# Fitting an antibody to an Asgard OB fold

The surface this binder covers is a stretch of β-strands and adjoining loops, with a protruding turn on one side and an acidic tail on the other. It belongs to an Ssb-like OB fold protein, of the single-stranded DNA binding type, from the Asgard group. The binder is an antibody Fv. All structures and binding effects described here come from computation, not measurement.

Target sequence: MPTNICDIQPNTNVDIKARVLMMQPPRTVRSKQGSPLQVAEAILGDSTGRIPLTLWQKQIYLVKVGNVVEITSAYASSFQGITRITLGRTGRLKVIEDPEFPTLHDLLQEIREEDDD

Starting design: VH: DVQLQESGPSLVKPSQTLSLTCSVTGDSVSSGEWSWIRKFPGNRLEYMGYVNHGGDTYYNPSLKSRISITRDTSKNQYYLDLNSVTTEDTATYYCANLVKGYWGQGTLVTVSA VL: DIVLTQSPATLSVTPGNSVSLSCRASQSVYLYLHWYQQKSHESPRLLIKYVDFRLSGIPSRFRGRGRGTRFRLSINSVETEDFGMYFCQQGGGSPTTFGGGTKLEIK

Folding the sequences together gives this model.
């Protein structure tokens, strides 16, 4: 049974189903050995909340904005009040078709241009 | 119900160490992320840092050389030590779990000679 | 540090009218923008996370919106219990930072 995003507890492994709402451009960081690594964050959402997913290397290219994903055994952690998940060693991510899952529009009740009055 | 309560002195002299305790009931400091935030006169909020489930800490770089955040899981408490205070450290200090949205009531600490 | 600039500093409103509070970030914080209310003699109360997601128990008259570096909190039909301070907080950069606040007061 997938966990609702609002119920994700830091320091646990979770299974979730969510829509990819936004992707940051990949950026390069250095490993502890100095090797370059690519990292990007996706913002995932369901009807209960939003959570960043950190994607490393080839994982970045597994998803696109608008995809519905099933993720199993992702690890949740927090930093300065933001809970994030990563796939780590055990996590798996699968893009699925789910026509009944809330749409981008349903989940992004946000940006609207103000009328200039 | 989760409650966070700050305790400690309300007056500290310059150059001394400000020490505060956050007592937590209804949740465990051995899990999650536990923060200190302060509000200066004039309503400016500053994030100070956290201690987490593994005992790891993060400190705002503006305070890094002066701040220490520790915990005692057997007492279900965590602590703030801020060294070498000046009058500019006068503020209301809050303990908080920002992930869950829990905040203490805050305690005013005045730094004055 | 990412600077959050809130405007106006003070907003006077008659109960029943609607208001919109602004928060601007010095650089993009994506969806990592949160809103708090702090009433006199109370601790801050988290209203909205991630731009527009109201927490459980928050009245629907509170609505958040925004993109990039520009964010707003709307309160439709302000009630007397809504008066107080409002802060935005960003979690896109480290350290997390707060805006200077907007005081919502009775006109």
């Amino acid at each position: 049974m997938p966990t609702n995003i609002c119920d994700i507890q830091p320091n646990t492994n979770v299974d979730i189903k969510a829509r990819v709402l936004m992707m940051q451009p990949p950026r390069t960081v250095r490993s502890k050995q100095g090797s370059p690594l690519q990292v990007a964050e996706a913002i995932l959402g369901d009807s209960t909340g939003r959570i960043p997913l950190t994607l490393w290397q080839k994982q970045i290219y597994l998803v696109k904005v608008g995809n519905v994903v099933e993720i199993t055994s992702a690890y949740a952690s927090s930093f300065q009040g933001i809970t994030r998940i990563t796939l780590g060693r055990t996590g798996r991510l699968k893009v699925i078709e789910d026509p009944e899952f809330p749409t981008l529009h349903d989940l992004l009740q946000e940006i609207r241009e103000e009328d200039d009055d | 119900d989760v409650q966070l309560q700050e305790s400690g002195p309300s007056l500290v002299k310059p150059s001394q160490t400000l020490s505060l305790t956050c007592s937590v009931t209804g949740d465990s400091v051995s899990s999650g992320e536990w923060s200190w935030i302060r509000k200066f006169p004039g309503n400016r909020l500053e994030y100070m840092g956290y201690v987490n489930h593994g005992g790891d800490t993060y400190y705002n770089p503006s305070l890094k050389s002066r701040i220490s955040i520790t915990r005692d899981t057997s007492k279900n408490q965590y602590y703030l030590d801020l060294n070498s205070v000046t009058t500019e450290d006068t503020a209301t200090y809050y303990c908080a779990n920002l992930v869950k949205g829990y905040w203490g009531q805050g305690t005013l600490v005045t730094v004055s000679a | 540090d990412i600077v959050l600039t809130q405007s106006p500093a003070t907003l006077s409103v008659t109960p029943g009218n609607s208001v919109s509070l602004s928060c601007r970030a010095s650089q993009s914080v994506y969806l990592y923008l949160h809103w708090y209310q702090q009433k006199s003699h109370e601790s801050p109360r988290l209203l909205i996370k991630y731009v527009d997601f109201r927490l459980s128990g928050i009245p629907s008259r509170f609505r958040g919106r925004g993109r990039g570096t520009r964010f707003r909190l709307s309160i439709n039909s302000v009630e007397t219990e809504d008066f107080g301070m409002y802060f935005c907080q960003q979690g896109g950069g480290s350290p997390t930072t707060f805006g200077g606040g907007t005081k919502l007061e009775i006109k």

Binder residues carry H: for the heavy chain or L: for the light chain, and are numbered sequentially along each chain. Target residues have no prefix. At the start, both chains surround the turn from S78 to I82, while the light chain also covers M22, I43 and R50 and reaches the tail. Each mutant is made from the best design so far and compared with it.

## The turn and the strand around R50

Problem: H:L98F changes a residue that grazes Q80 and G81, and L:F53L replaces a ring resting on T48 and G49. Might this mutant be expected to bind more poorly?

Solution: Yes, poorer binding is expected. Its pose is too uncertain to read contacts from, and neither change can be singled out.

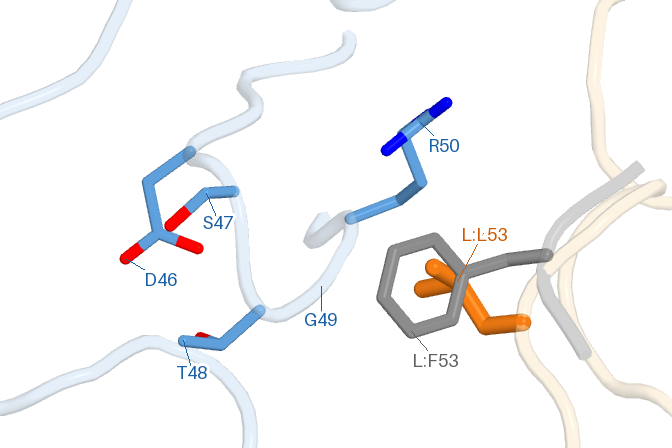
L:F53L beside T48, G49 and R50, with the old side chain gray, the new one orange and the target's residues blue. In every panel, a dashed line is a polar contact in that particular model; only those that persist from model to model count as bonds in the text.

Problem: L:Y50K puts lysine in place of a CDR-L2 tyrosine that lies against I82. Is predicted binding preserved?

Solution: No, it is reduced. The lysine contacts R50, with hydrogen bonds involving the backbones. Elsewhere L:L31 meets R50 and L:R67 pairs with E110, but L:Y32 loses its hydrogen bond to E41. These gains probably fail to offset the lost contacts and a positive charge placed beside R50.

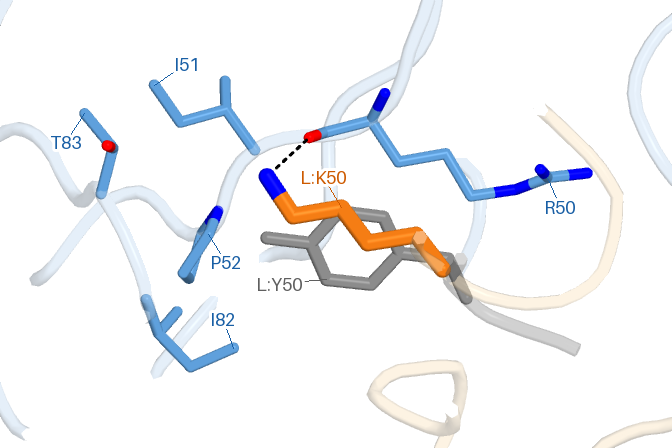
L:Y50K near R50, P52 and I82.

Problem: H:E33 hydrogen-bonds to S78 and the backbone of F79, Q80 and G81, and H:L98 brushes that turn. L:D52 forms a salt bridge with R50 and bonds to the backbone of Q109 and E110. What verdict would you give H:E33S, H:L98M and L:D52G together?

Solution: Strongly unfavourable; predicted binding falls sharply, and no reliable pose emerges. Removing two well-connected carboxylates is a plausible cause, though no change is isolated.

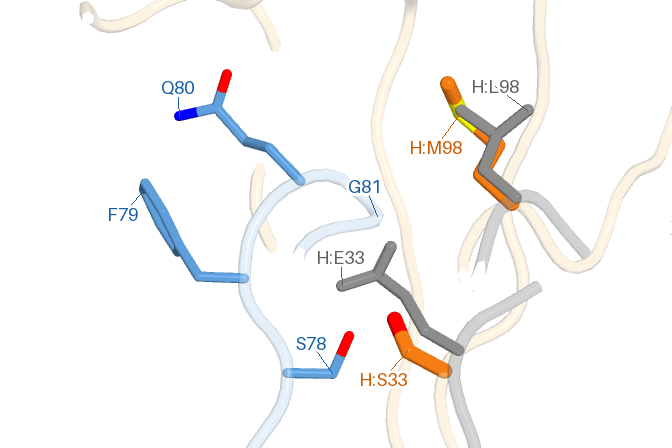
H:E33S and H:L98M beside S78, F79, Q80 and G81.

Problem: H:H53 hydrogen-bonds to N11, H:V99 rests on G81, and H:K100 skims Q9. Is the combination of H:H53L, H:V99N and H:K100H enhancing, neutral or detrimental for modelled affinity?

Solution: Neutral, so the starting design stays. The leucine touches N11 without a hydrogen bond, the asparagine bonds to S78, T83 and the G81 backbone, and the histidine skims C6 and Q9. The new bonds may only repay the lost one and the cost of shedding water.

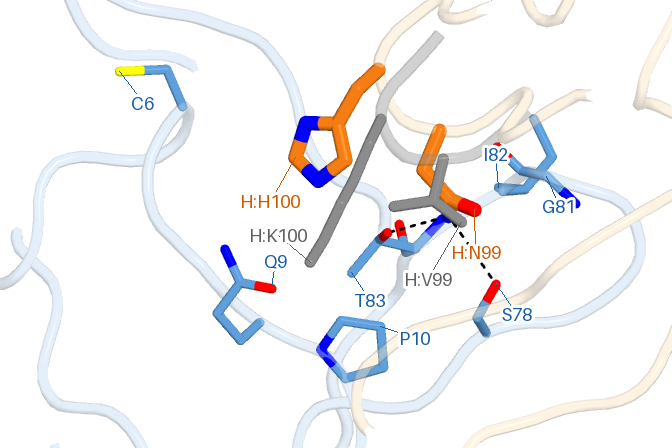
H:V99N and H:K100H near Q9, S78, G81 and T83.

Problem: H:Y50K, L:Y50F and L:F53V change three aromatics. The first lies against F79 and Q80, the second against I82, and the third against T48 and G49. Is this mutant predicted to outperform the best design so far?

Solution: No, it underperforms by a wide margin and cannot be placed with confidence. Trading the ring beside F79 for a charge is a reasonable suspect, but the other changes may contribute.

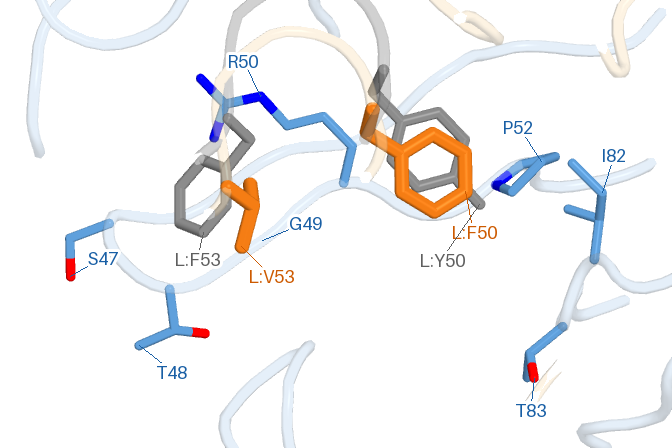
L:Y50F and L:F53V near T48, G49, R50 and I82.

## The light chain's footprint and the flanks of the turn

Problem: L:Y30 covers M22 and Q24, while L:G91 only just reaches I82 and R84. Which label fits L:Y30Q with L:G91Y: beneficial, detrimental or neutral?

Solution: Neutral in the prediction, and neither change is kept. The glutamine retains Q24 but not M22, while the new tyrosine lies along Q80, G81 and I82. A loss at one site may cancel a gain at the other.

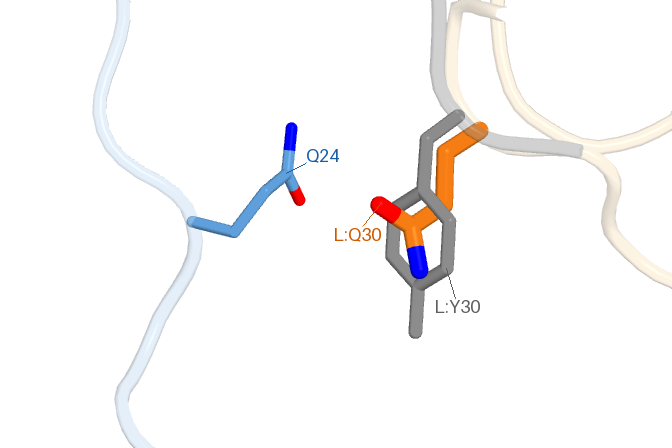
L:Y30Q beside Q24, with the old binder laid onto the new pose.

Problem: L:Y50R replaces the tyrosine against I82 with arginine. Might poorer binding be expected?

Solution: Yes, it is expected to bind more poorly. There is no dependable pose, but lysine and arginine both fare worse here, suggesting that positive charge near R50 is a poor substitute for the ring.

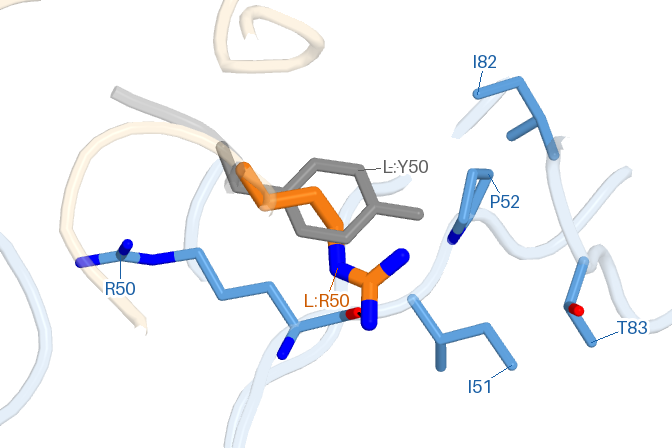
L:Y50R near R50, P52 and I82.

Problem: H:L98R changes the leucine at the edge of Q80 and G81. L:D52S removes the salt-bridge partner of R50, and L:F53T removes the ring on T48 and G49. Is modelled binding preserved?

Solution: No, it is greatly reduced, and the new contacts are uncertain. Both mutants lacking L:D52 so far drop steeply, which hints that its charge matters, although both also change H:L98.

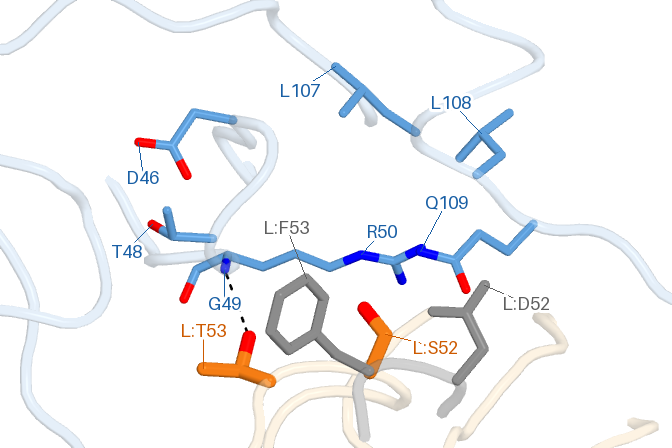
L:F53T and L:D52S near T48, G49, R50 and Q109.

Problem: H:Y58 lies against F79 and Q80 and hydrogen-bonds to Q80. The framework residue L:K49 grazes G81. What is your verdict on H:Y58V with L:K49L?

Solution: Very unfavourable; computed binding drops far, leaving no trustworthy pose. Valine may be too short to cover F79 as a ring does, but the lysine's loss could also matter.

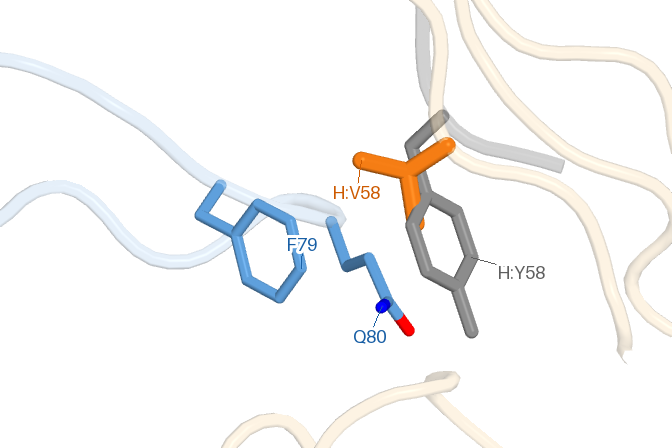
H:Y58V beside F79 and Q80, with the mutant laid onto the earlier design's pose.

## Around F79 and Q80

Problem: In CDR-L3, L:S94 touches F79 and hydrogen-bonds to Q80, while L:T96 touches Q80 and bonds to it through its own backbone. How would you classify the effect of L:S94D with L:T96N on predicted affinity?

Solution: Enhancing, and both changes are carried forward. The asparagine keeps the threonine's contacts and adds a hydrogen bond to the Q80 backbone, whereas the aspartate makes only glancing contact. The added bond is a likely reason, though the pair is tested together.

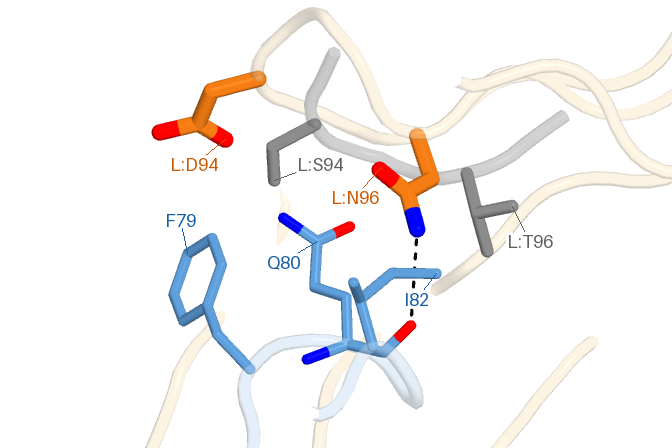
L:T96N and L:S94D beside F79, Q80 and I82.

Problem: H:Y58F removes the hydroxyl from the tyrosine that covers F79 and bonds to Q80. H:K100R and H:G101R change CDR-H3 residues that now have no stable target contact. Is it correct to expect this mutant to outperform the best design so far?

Solution: Correct; it is predicted to bind better, and all three changes are kept. The phenylalanine still covers F79 and Q80, so the hydroxyl appears dispensable. H:R100 brushes Q9, H:R101 finds no lasting partner, and L:R65 gains a salt bridge with D117. Local contacts do not explain the gain, though added positive charge might suit a target with an acidic tail.

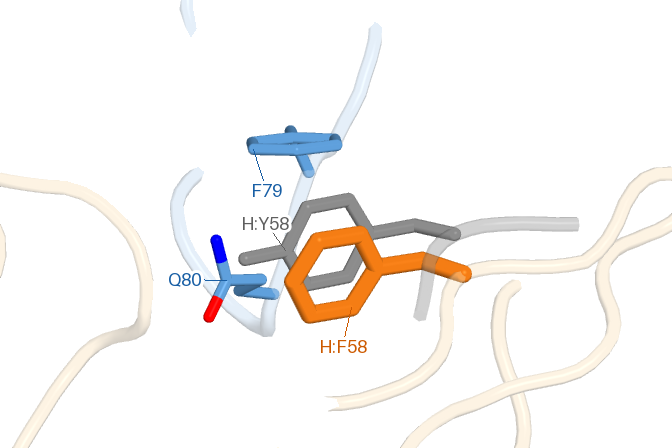
H:Y58F beside F79 and Q80.

## From R50 across to M22

Problem: H:L98 now rests on G81. L:D52 pairs with R50 and contacts E110 and I111, and L:F53 covers T48 and G49. Is the combination of H:L98Q, L:D52S and L:F53Q beneficial, detrimental or neutral?

Solution: Severely detrimental to predicted binding, with no credible pose. The lost salt bridge is again a likely cause, and again it cannot be separated from the accompanying changes.

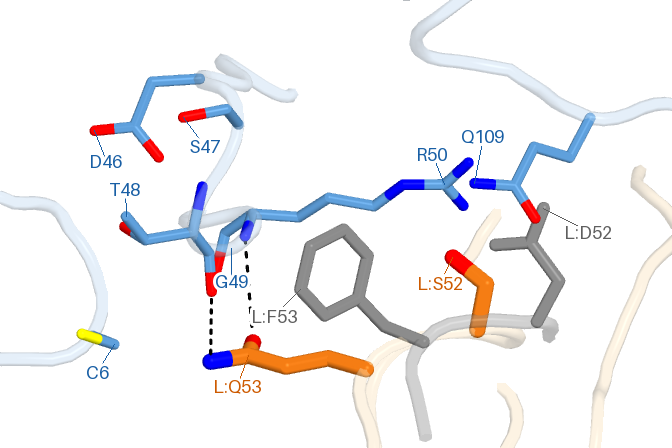
L:F53Q and L:D52S near T48, G49, R50 and Q109.

Problem: H:R100E reverses a charge at the fringe of Q9, and L:L31Y enlarges a residue seated on M22 and I43. Might this mutant bind more poorly?

Solution: Yes, weaker binding is expected. The glutamate still skims Q9. The tyrosine keeps M22 but loses I43, and L:Y30 loses M22, although L:H34 gains I82. The ring may fit this hydrophobic patch less well, and the charge reversal may also cost something.

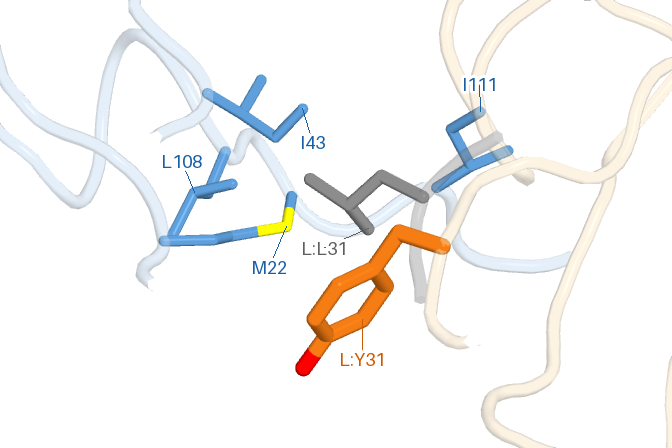
L:L31Y near M22, I43, L108 and I111.

## I82 and the neighbouring strands

Problem: L:G91V adds a side chain where glycine scarcely reaches I82. Is predicted binding preserved?

Solution: Preserved and improved, so this change is carried forward. The valine sits against I82 and its backbone hydrogen-bonds to R84. Elsewhere L:R65 forms a salt bridge with E114 and L:R72 touches it, while H:E33 loses its packing against S78. A compact hydrophobic group probably fills space that glycine leaves empty.

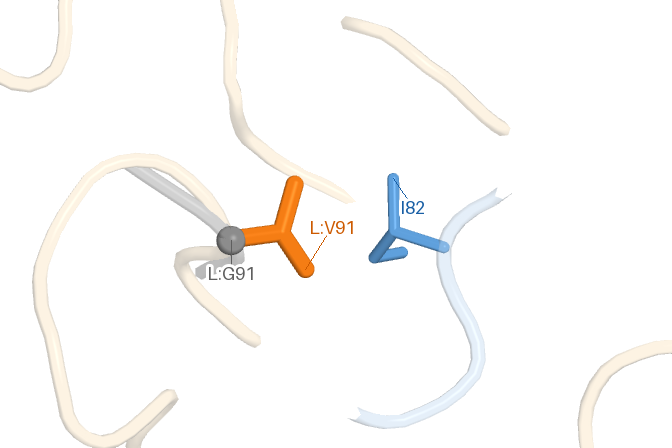
L:G91V beside I82.

Problem: L:Y32 spans M22, Q24, E41, I43 and P52 and hydrogen-bonds to E41. L:F53 lies on T48 and G49. What verdict would you give L:Y32H with L:F53Y?

Solution: Unfavourable; modelled binding goes down. The histidine keeps the E41 bond and I43 but gives up the rest. The new tyrosine adds a bond to the T48 backbone, while L:Y50 loses its backbone bond to R50. Reduced coverage by the smaller ring is a plausible cause.

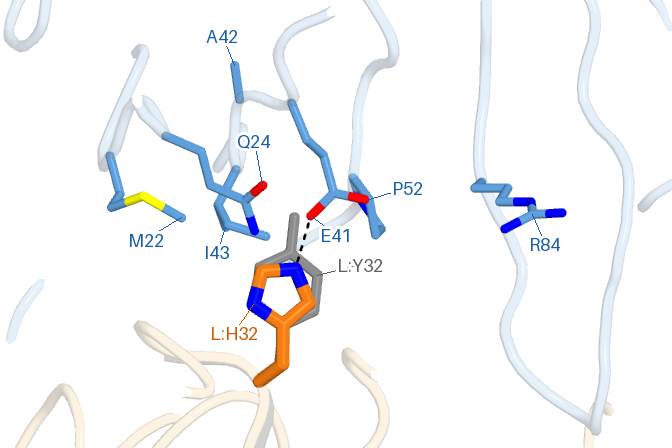
L:Y32H near M22, Q24, E41, I43 and P52.

Problem: L:V91P replaces the valine that touches I82 and bonds through its backbone to R84. Is the effect on computed affinity enhancing, neutral or detrimental?

Solution: Neutral, and valine stays. Proline keeps the I82 contact without the R84 bond. L:G93 and L:N96 gain hydrogen bonds to Q80, while L:D94 loses its Q80 bond and its F79 contact. Compact packing on I82 may therefore matter more than the R84 bond.

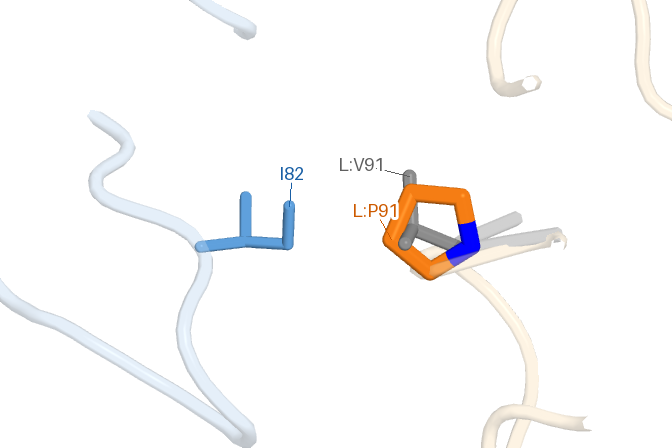
L:V91P beside I82.

## The Q80 turn and the T48 loop

Problem: L:N96 lies against Q80, bonds to that residue's backbone, and also bonds to it through its own backbone. Is L:N96G predicted to outperform the best design so far?

Solution: No, it underperforms. Only the bond from the binder's backbone survives. This single change supports a role for the asparagine side chain, though glycine may also loosen the loop.

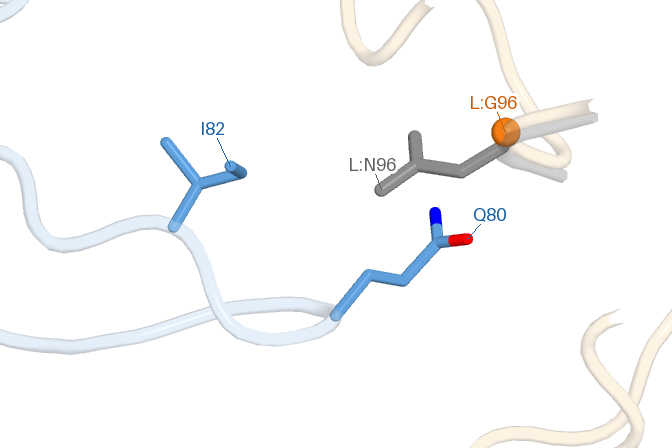
L:N96G beside Q80 and I82.

Problem: H:Y50F removes the hydroxyl from a ring against F79 and Q80, and L:F53Q replaces the ring on T48 and G49. Which label applies: beneficial, detrimental or neutral?

Solution: Neutral for predicted binding, so neither is kept. H:F50 retains both contacts, although L:D94 loses F79. The glutamine touches G49 and bonds to the backbone of T48 and R50, suggesting that polar contacts can stand in for the ring here.

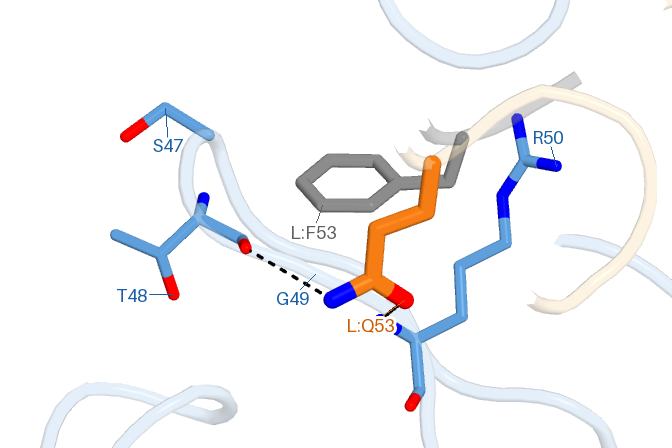
L:F53Q near S47, T48, G49 and R50.

## The whole interface

The best design overall is the L:G91V mutant, which also carries L:S94D, L:T96N, H:Y58F, H:K100R and H:G101R. It is predicted to bind far better than the start, and its interface is modelled with confidence.

Final design: VH: DVQLQESGPSLVKPSQTLSLTCSVTGDSVSSGEWSWIRKFPGNRLEYMGYVNHGGDTFYNPSLKSRISITRDTSKNQYYLDLNSVTTEDTATYYCANLVRRYWGQGTLVTVSA VL: DIVLTQSPATLSVTPGNSVSLSCRASQSVYLYLHWYQQKSHESPRLLIKYVDFRLSGIPSRFRGRGRGTRFRLSINSVETEDFGMYFCQQVGGDPNTFGGGTKLEIK

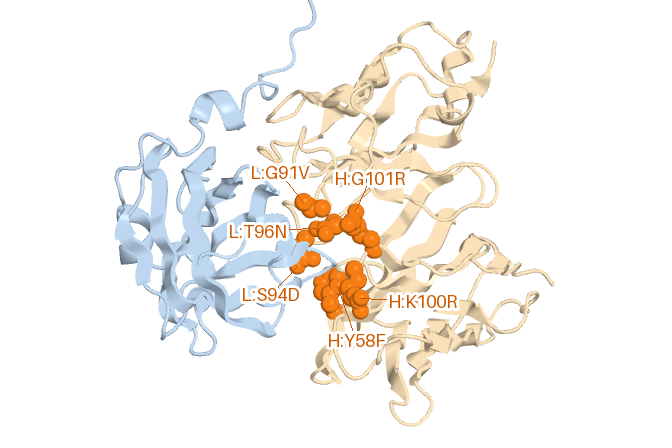
The final complex, with the target pale blue, the binder pale orange and the side chains that differ from the start as orange spheres.

The predictions favour a binder that encloses the turn from S78 to I82. They favour aromatic rings at H:50 and H:58 against F79 and Q80, with hydroxyls apparently optional, and a compact hydrophobic residue at L:91 against I82. Polar side chains, H:E33 and L:N96, hold the turn's backbone.

Across the strands, they favour L:L31 and L:Y32 on the patch around M22 and I43, tyrosine at L:50, and an acid at L:52 facing R50. L:53 appears more permissive. Light-chain framework arginines meet E110 and E114 in the tail, though no mutant tests them directly.

The clearest things to avoid are positive charge at L:50 and glycine at L:91 or L:96. The largest predicted losses accompany removal of L:D52 or of the ring at H:50 or H:58, always alongside other changes. Every mutant that replaces H:L98 also fares worse, so the predictions favour keeping that leucine, although its own contribution is never isolated.